The site on the target, an SDR family oxidoreductase, posed a mixed chemical problem: a strand edge offered backbone hydrogen bonds, while the surrounding helices and loops placed nonpolar side chains close to charged ones.

Target sequence: MTKAAINSLTRTIAIDFAPQIRCNAICPGFVRIANSEGDRTPDEVEKWIANIAKTYPLKRICSVEEIANVSLFLASDDSSYINGECIIVDGGRFVFDTHEF

Starting minibinder, 81 residues: SDDDEEDIDINIVLALLPPGTSDKEAEKLKKAVYKQLEKGLGKLPKEEREKYSVSLEMHPLEDDDDDKSVYEMRIIIRRRR

Structure prediction before any mutation:
């Protein structure tokens, strides 16, 4: 499912089930996943993350905590008038990708 | 009102995971996000925290873009008023 498809689904739910349900989408960038130590050494994990991080304007990848924080904000009264919106949470990676060189 | 139906706010957050996220990574991410949501809710007073219910679903998308698995994580947060 593309970003356009998730936007369409989000808006449909937001409209059809209002006002009892609000629905918003987030499109995260790469997210750091803890506890993947099974087959990889800490050095291998950190090197891999460092290579990915270079492609992000913020020079780091997203944490799980950051995804949860945005989700809680969207579920709280602090965002009560946000409905049917898709929020890119990728540290500016999407804008960087579309920059012409 | 007394048919076990209370005023409940439902908030749905759809998170489109990057293409190429494996089944194992998606499941780990789901668990980690759930833990962080509970941690964030745990900052609330007990009486307020008890109004919330959180569920997470991970849905593989049927129409992949030809080359990578795609997952949609659904975060459903219910709050009694």
């Amino acid at each position: 499912m593309t970003k356009a498809a998730i936007n369409s689904l989000t808006r449909t739910i937001a409209i059809d089930f209002a006002p009892q349900i609000r629905c918003n989408a987030i499109c995260p960038g790469f997210v750091r996943i803890a506890n993947s130590e099974g087959d990889r050494t800490p050095d291998e994990v950190e090197k891999w993350i460092a290579n990915i991080a270079k492609t992000y304007p913020l020079k780091r990848i997203c944490s799980v905590e950051e995804i949860a924080n945005v989700s809680l904000f969207l579920a709280s009264d602090d965002s009560s008038y946000i409905n049917g919106e898709c929020i890119i949470v990728d540290g500016g990676r999407f804008v960087f990708d579309t920059h012409e060189f | 009102s007394d048919d076990d139906e209370e005023d409940i706010d439902i908030n749905i957050v759809l998170a489109l995971l990057p293409p190429g996220t494996s089944d194992k990574e998606a499941e780990k991410l789901k668990k980690a996000v759930y833990k962080q949501l509970e941690k964030g809710l745990g900052k609330l007073p007990k009486e307020e925290r008890e109004k919330y219910s959180v569920s997470l679903e991970m849905h593989p998308l049927e129409d992949d873009d030809d080359d990578k698995s795609v997952y949609e994580m659904r975060i459903i947060i219910r709050r009694r008023r």

The binder's first strand paired with target residues Gln20 to Ile26, and its helix lay against target Val64, Ala68 and Leu72. Each mutant was made from, and compared with, the best design so far, the incumbent. All structures and binding outcomes were computed, not measured. Residues below are the binder's unless assigned to the target.

## Mutant 1

Proline 18 to methionine was combined with lysine 68 to valine. Both lay in loops; Pro18 grazed target Pro28, Gly29 and Phe30, and Lys68 had no lasting contact. Following these substitutions, the binder was predicted to bind more strongly and became the incumbent. Met18 rested on target Gly29, perhaps burying more surface, and Arg81 gained a salt bridge to target Asp77. Neither substitution was tested alone.

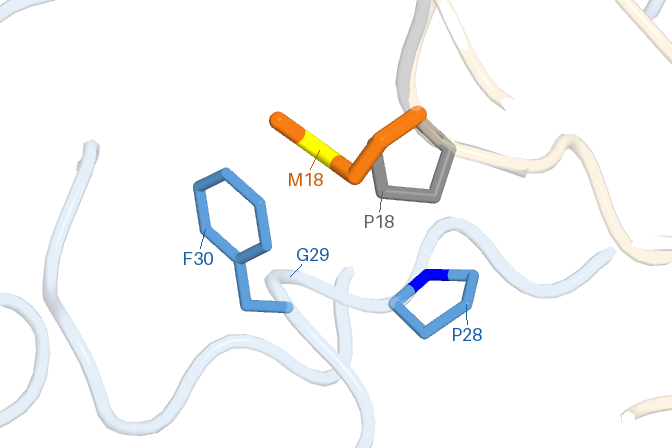
Proline 18 (gray, old) to methionine (orange, new), with target Pro28, Gly29 and Phe30 (blue). The close-ups each come from a single predicted structure, whose polar contacts are dashed; the text goes by what most predictions agree on, which may be fewer bonds.

## Mutant 2

Glutamine 36 to glutamate altered a helix contact with target Val64 and Glu65, and arginine 81 to aspartate replaced the partner of target Asp77. The variant was expected to be far less able to bind. Glu36 sat near target Glu65 and the salt bridge disappeared, suggesting added repulsion and lost attraction.

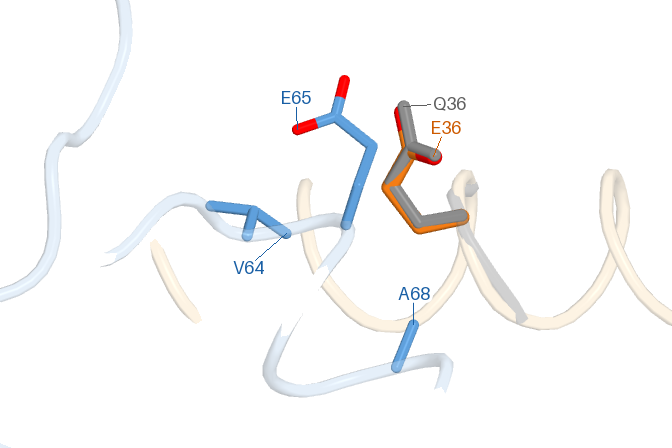
Glutamine 36 to glutamate, with target Val64, Glu65 and Ala68.

## Mutant 3

Leucine 14 to phenylalanine enlarged a strand residue lying among target Ile6, Leu9, Thr10, Cys23 and Ala25; arginine 81 to histidine replaced the partner of target Asp77. Prediction marked this as probably a worse binder. Phe14 also reached target Ile13, but His81 formed no bridge. Crowding or the lost charge may have been responsible.

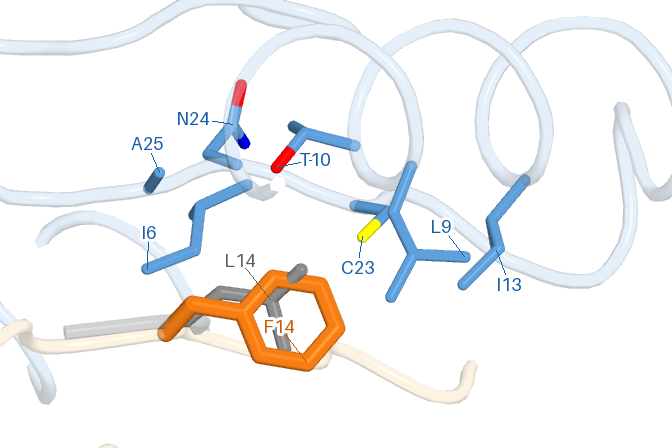
Leucine 14 to phenylalanine, with target Ile6, Leu9 and Ile13.

## Mutant 4

Aspartate 3 to proline changed a loop residue without steady contact, and glutamate 72 to leucine a third-strand residue that brushed target Ile6 and Leu9. Following both, predicted binding was stronger, and both were kept. Leu72 settled against target Ile6, plausibly suiting that nonpolar surface better than a carboxylate, though Pro3 may have contributed. The Arg81 salt bridge was lost, so it appeared dispensable.

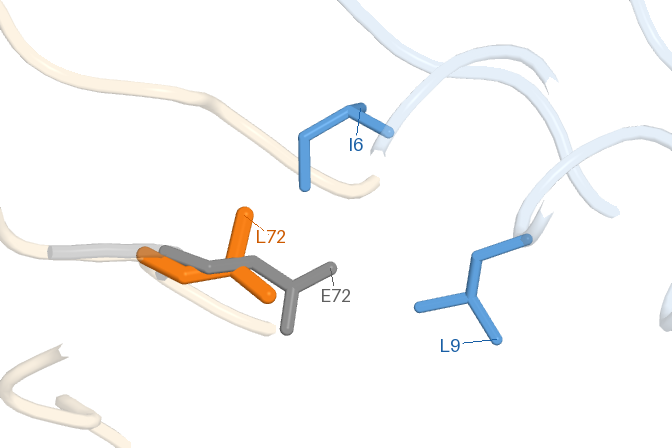
Glutamate 72 to leucine, with target Ile6 and Leu9.

## Mutant 5

Leucine 29 to alanine shortened a helix residue touching target Val31 and Ile33, alongside glutamate 62 to histidine at a noncontacting loop position. The variant was modelled as far less able to bind. Ala29 only skimmed target Ile33, probably leaving nonpolar surface uncovered.

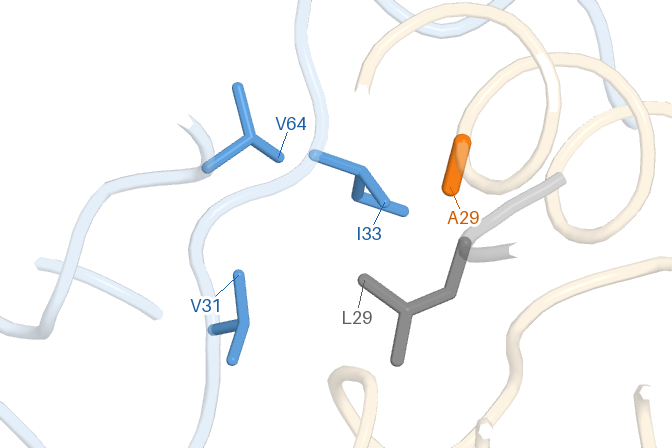
Leucine 29 to alanine, with target Val31, Ile33 and Val64.

## Mutant 6

Isoleucine 10 to tyrosine changed a strand contact with target Ile21, and glutamate 25 to aspartate a helix residue grazing target Ile33 and Ser36. The computed verdict was a worse binder. Tyr10 added packing against target Gln20, and Asp25 hydrogen-bonded to target Ser36; these gains did not explain the decline.

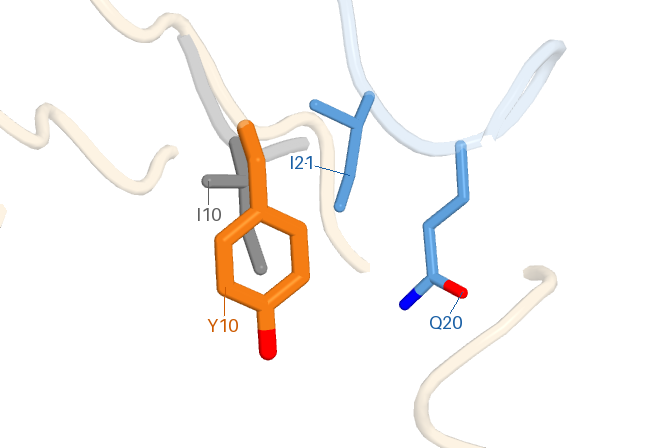
Isoleucine 10 to tyrosine, with target Gln20 and Ile21.

## Mutant 7

Leucine 17 to arginine replaced a strand residue in faint contact with target Pro28. Following this substitution, predicted binding was far weaker. Arg17 only brushed target Phe30, the binder shifted, and backbone bonds to target Gln20 were lost. A charge may have been poorly accommodated beside these nonpolar residues.

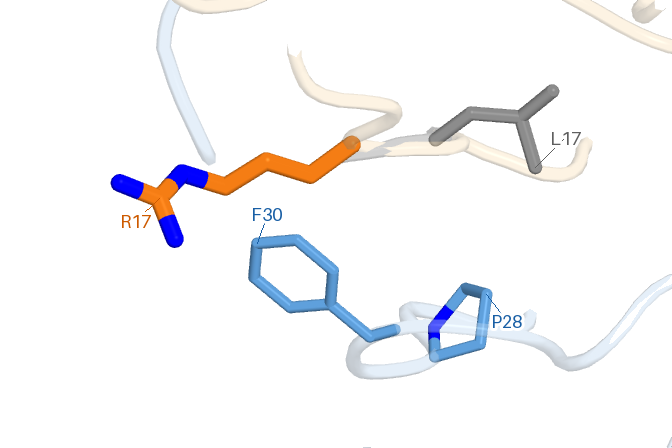
Leucine 17 to arginine, with target Pro28 and Phe30.

## Mutant 8

Leucine 16 to phenylalanine altered a strand residue that touched target Lys3 and Ile6 and paired with the backbone of target Ile26. It was expected to leave the binder far less able to bind. Phe16 lost target Lys3, and neighboring Ala15 lost target Ile26, suggesting that the ring fitted awkwardly.

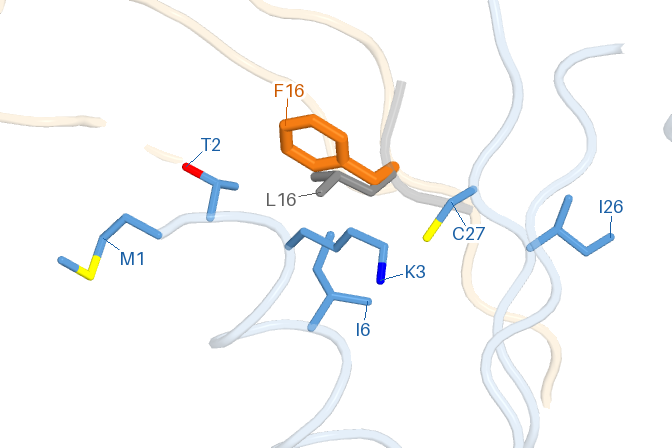
Leucine 16 to phenylalanine, with target Lys3, Ile6 and Ile26.

## Mutant 9

Alanine 32 to valine enlarged a helix residue facing target Val64. The prediction was a much worse binder. Val32 kept that contact, but Val33 and Gln36 lost it, as though the branched side chain had changed how the helix sat.

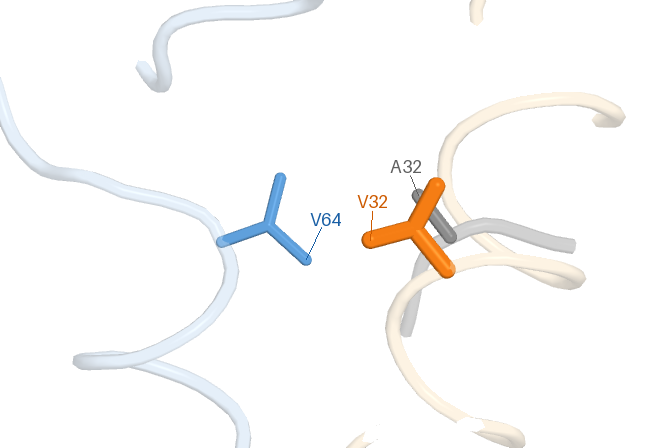
Alanine 32 to valine, with target Val64.

## Mutant 10

Isoleucine 75 to methionine changed a third-strand residue that scarcely reached target Ser71. Afterward, the binder was predicted to bind about as strongly as before, and the incumbent stayed. Met75 lay against that serine, a small polar partner that probably offered little hydrophobic gain.

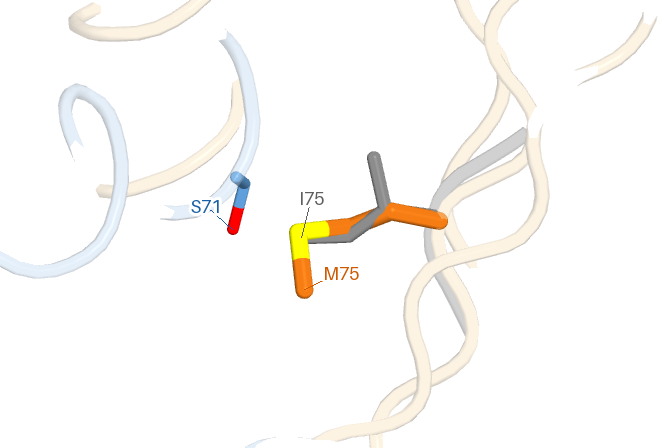
Isoleucine 75 to methionine, with target Ser71.

## Mutant 11

Asparagine 11 to aspartate accompanied isoleucine 75 to lysine. Asn11 had hydrogen-bonded to target Arg22 and the backbone of target Ala75, while Ile75 grazed target Ser71. The variant was computed to be far less able to bind. No reliable pose emerged, so contacts could not explain this; two new charges at the interface may have been costly to desolvate.

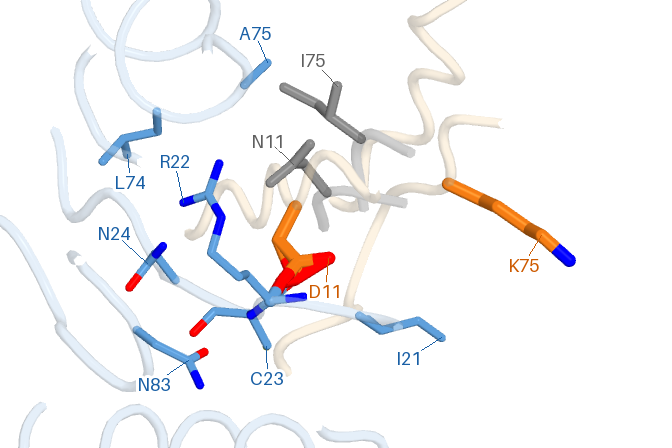
Asparagine 11 to aspartate and isoleucine 75 to lysine, with target Arg22, Leu74 and Ala75.

## Mutant 12

Glutamate 25 to serine and leucine 41 to tyrosine both altered the helix. Glu25 had skimmed target Ile33 and Ser36, and Leu41 rested on target Leu72. Modelling indicated a much worse binder. Tyr41 kept its partner and Ser25 made only faint contacts, while Ala15, Lys28 and Gln36 lost interactions, possibly because the larger ring nudged the helix.

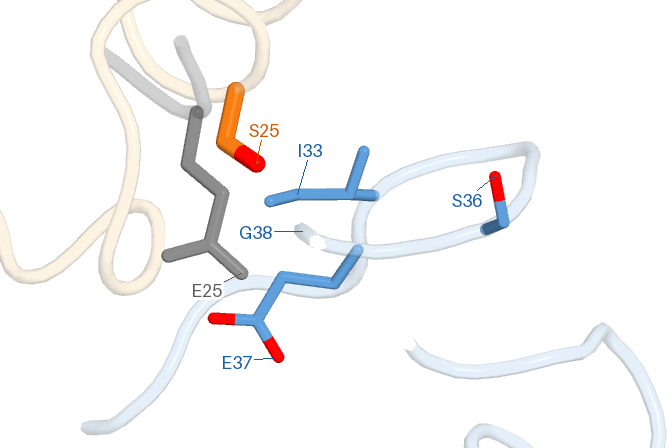
Glutamate 25 to serine, with target Ile33, Ser36 and Glu37.

## Mutant 13

Glutamate 25 to methionine, beside target Ile33 and Ser36, came with glutamate 62 to aspartate, which replaced a noncontacting residue. Following these substitutions, predicted binding was far weaker. Met25 leaned on target Ile33, but hydrogen bonds from other residues to target Gln20 and Asn35 disappeared. The cause remained unclear.

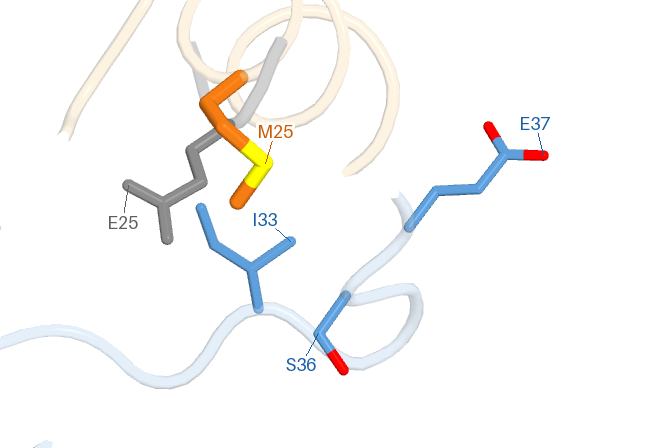
Glutamate 25 to methionine, with target Ile33, Ser36 and Glu37.

## Mutant 14

Lysine 43 to tyrosine changed a noncontacting helix residue, and isoleucine 77 to valine a third-strand contact with target Ala75. The variant was expected to be less able to bind. Val77 kept its partner and Tyr43 found none, but Val33 and Gln36 left target Val64, hinting at less favorable helix packing.

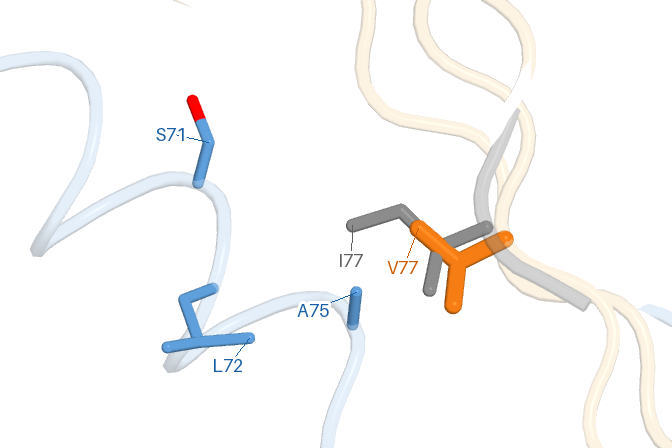
Isoleucine 77 to valine, with target Ser71, Leu72 and Ala75.

## Mutant 15

Leucine 16 to proline replaced the residue touching target Lys3 and Ile6 and backbone-paired with target Ile26. The prediction was a better binder, which became the incumbent. Pro16 lay against target Pro28, Gly29 and Phe30 and formed a backbone hydrogen bond with target Val31. The strand had slid by two residues, so that Ile8 paired with target Gln20 and Leu14 took the former place of Leu16. Proline lacks a backbone NH, which may have disfavored the old pairing and promoted this longer one.

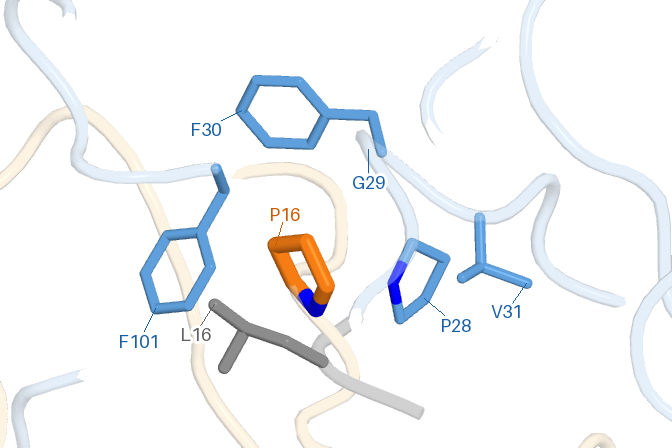
Leucine 16 to proline, the old binder overlaid on the new pose, with target Pro28, Gly29, Phe30 and Val31.

## Mutant 16

Asparagine 11 to glutamine was combined with glutamine 36 to glutamate. Asn11 now hydrogen-bonded to target Ser71 and touched target Leu74, while Gln36 met target Glu65. Following both, modelled binding was far weaker. Gln11 bonded to target Arg22 as the strand slipped back toward its earlier register, and Glu36 again approached target Glu65. Either the slip or the repulsion could have mattered.

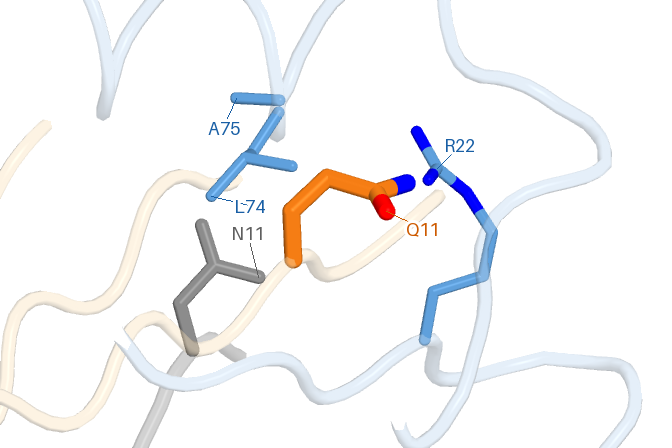
Asparagine 11 to glutamine, the old binder overlaid on the new pose, with target Arg22, Leu74 and Ala75.

## Mutant 17

Alanine 32 to phenylalanine and leucine 72 to methionine changed contacts with target Val64 and Ile6, respectively. The variant was predicted to be far less able to bind. Both contacts persisted and Phe32 reached target Ala34, but the first strand lost hydrogen bonds to target Gln20 and Ser71. As with valine, bulk at position 32 was a plausible cause.

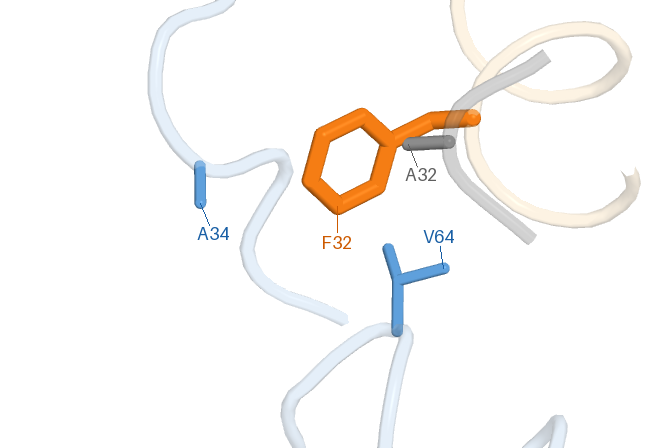
Alanine 32 to phenylalanine, with target Ala34 and Val64.

## Mutant 18

Leucine 17 to phenylalanine replaced a residue now seated against target Val31 and Ile33. The computed result was a much worse binder. Phe17 met target Phe30 instead and the strand shifted again, suggesting that the ring did not fit the leucine's site.

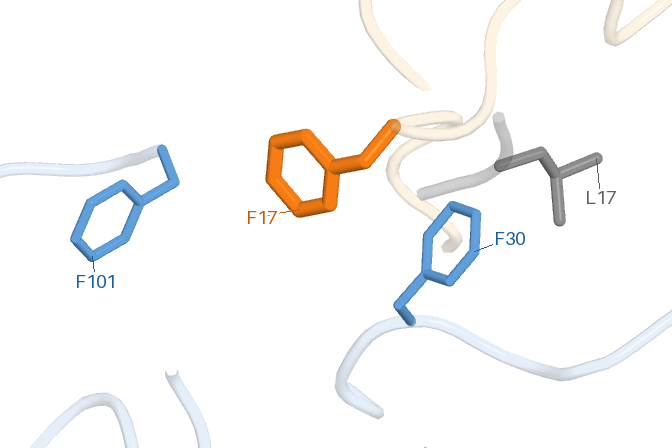
Leucine 17 to phenylalanine, the old binder overlaid on the new pose, with target Phe30 and Phe101.

## Final design

Mutant 15 was the overall best, carrying Pro3, Pro16, Met18, Val68 and Leu72. It was predicted to bind far better than the starting design, with a confidently modelled interface.

Final sequence: SDPDEEDIDINIVLAPLMPGTSDKEAEKLKKAVYKQLEKGLGKLPKEEREKYSVSLEMHPLEDDDDDVSVYLMRIIIRRRR

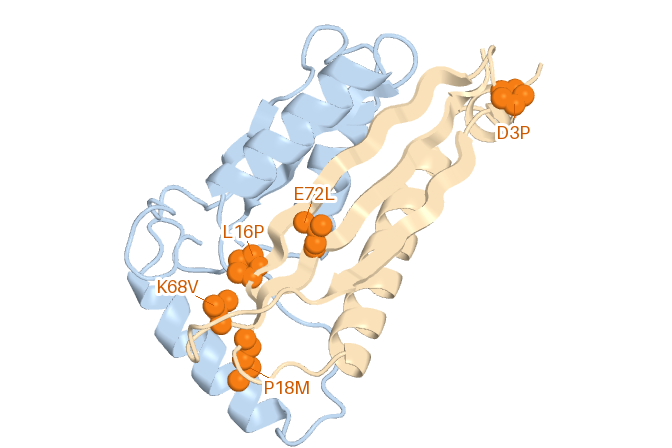
The final complex, with the target pale blue, the binder pale orange and side chains differing from the start as orange spheres.

The predictions favored a binder strand paired along target Gln20 to Ile26, with aliphatic side chains at positions 8, 10, 12, 13 and 14 and Asn11 bonded to target Ser71. They favored proline at 16 and leucine at 17 against the target loop from Pro28 to Ile33, a register in which Met18 reached target Val45 and Trp48, and Val68 met target Phe30.

On the helix, the preferred design had leucines at 29, 37 and 41, a small alanine at 32 facing target Val64, and neutral glutamine at 36. Nonpolar Leu72 and Ile77 covered target Ile6 and Ala75. Asp9, Glu25, Lys28 and Arg79 formed salt bridges with target Arg22, Arg40, Glu37 and Asp77, respectively.

Single substitutions argued against added bulk at 32, phenylalanine at 16 or 17, and arginine at 17. Paired ones argued, less certainly, against shortening Leu29, placing charges at 11 and 75, and setting an acid beside target Glu65.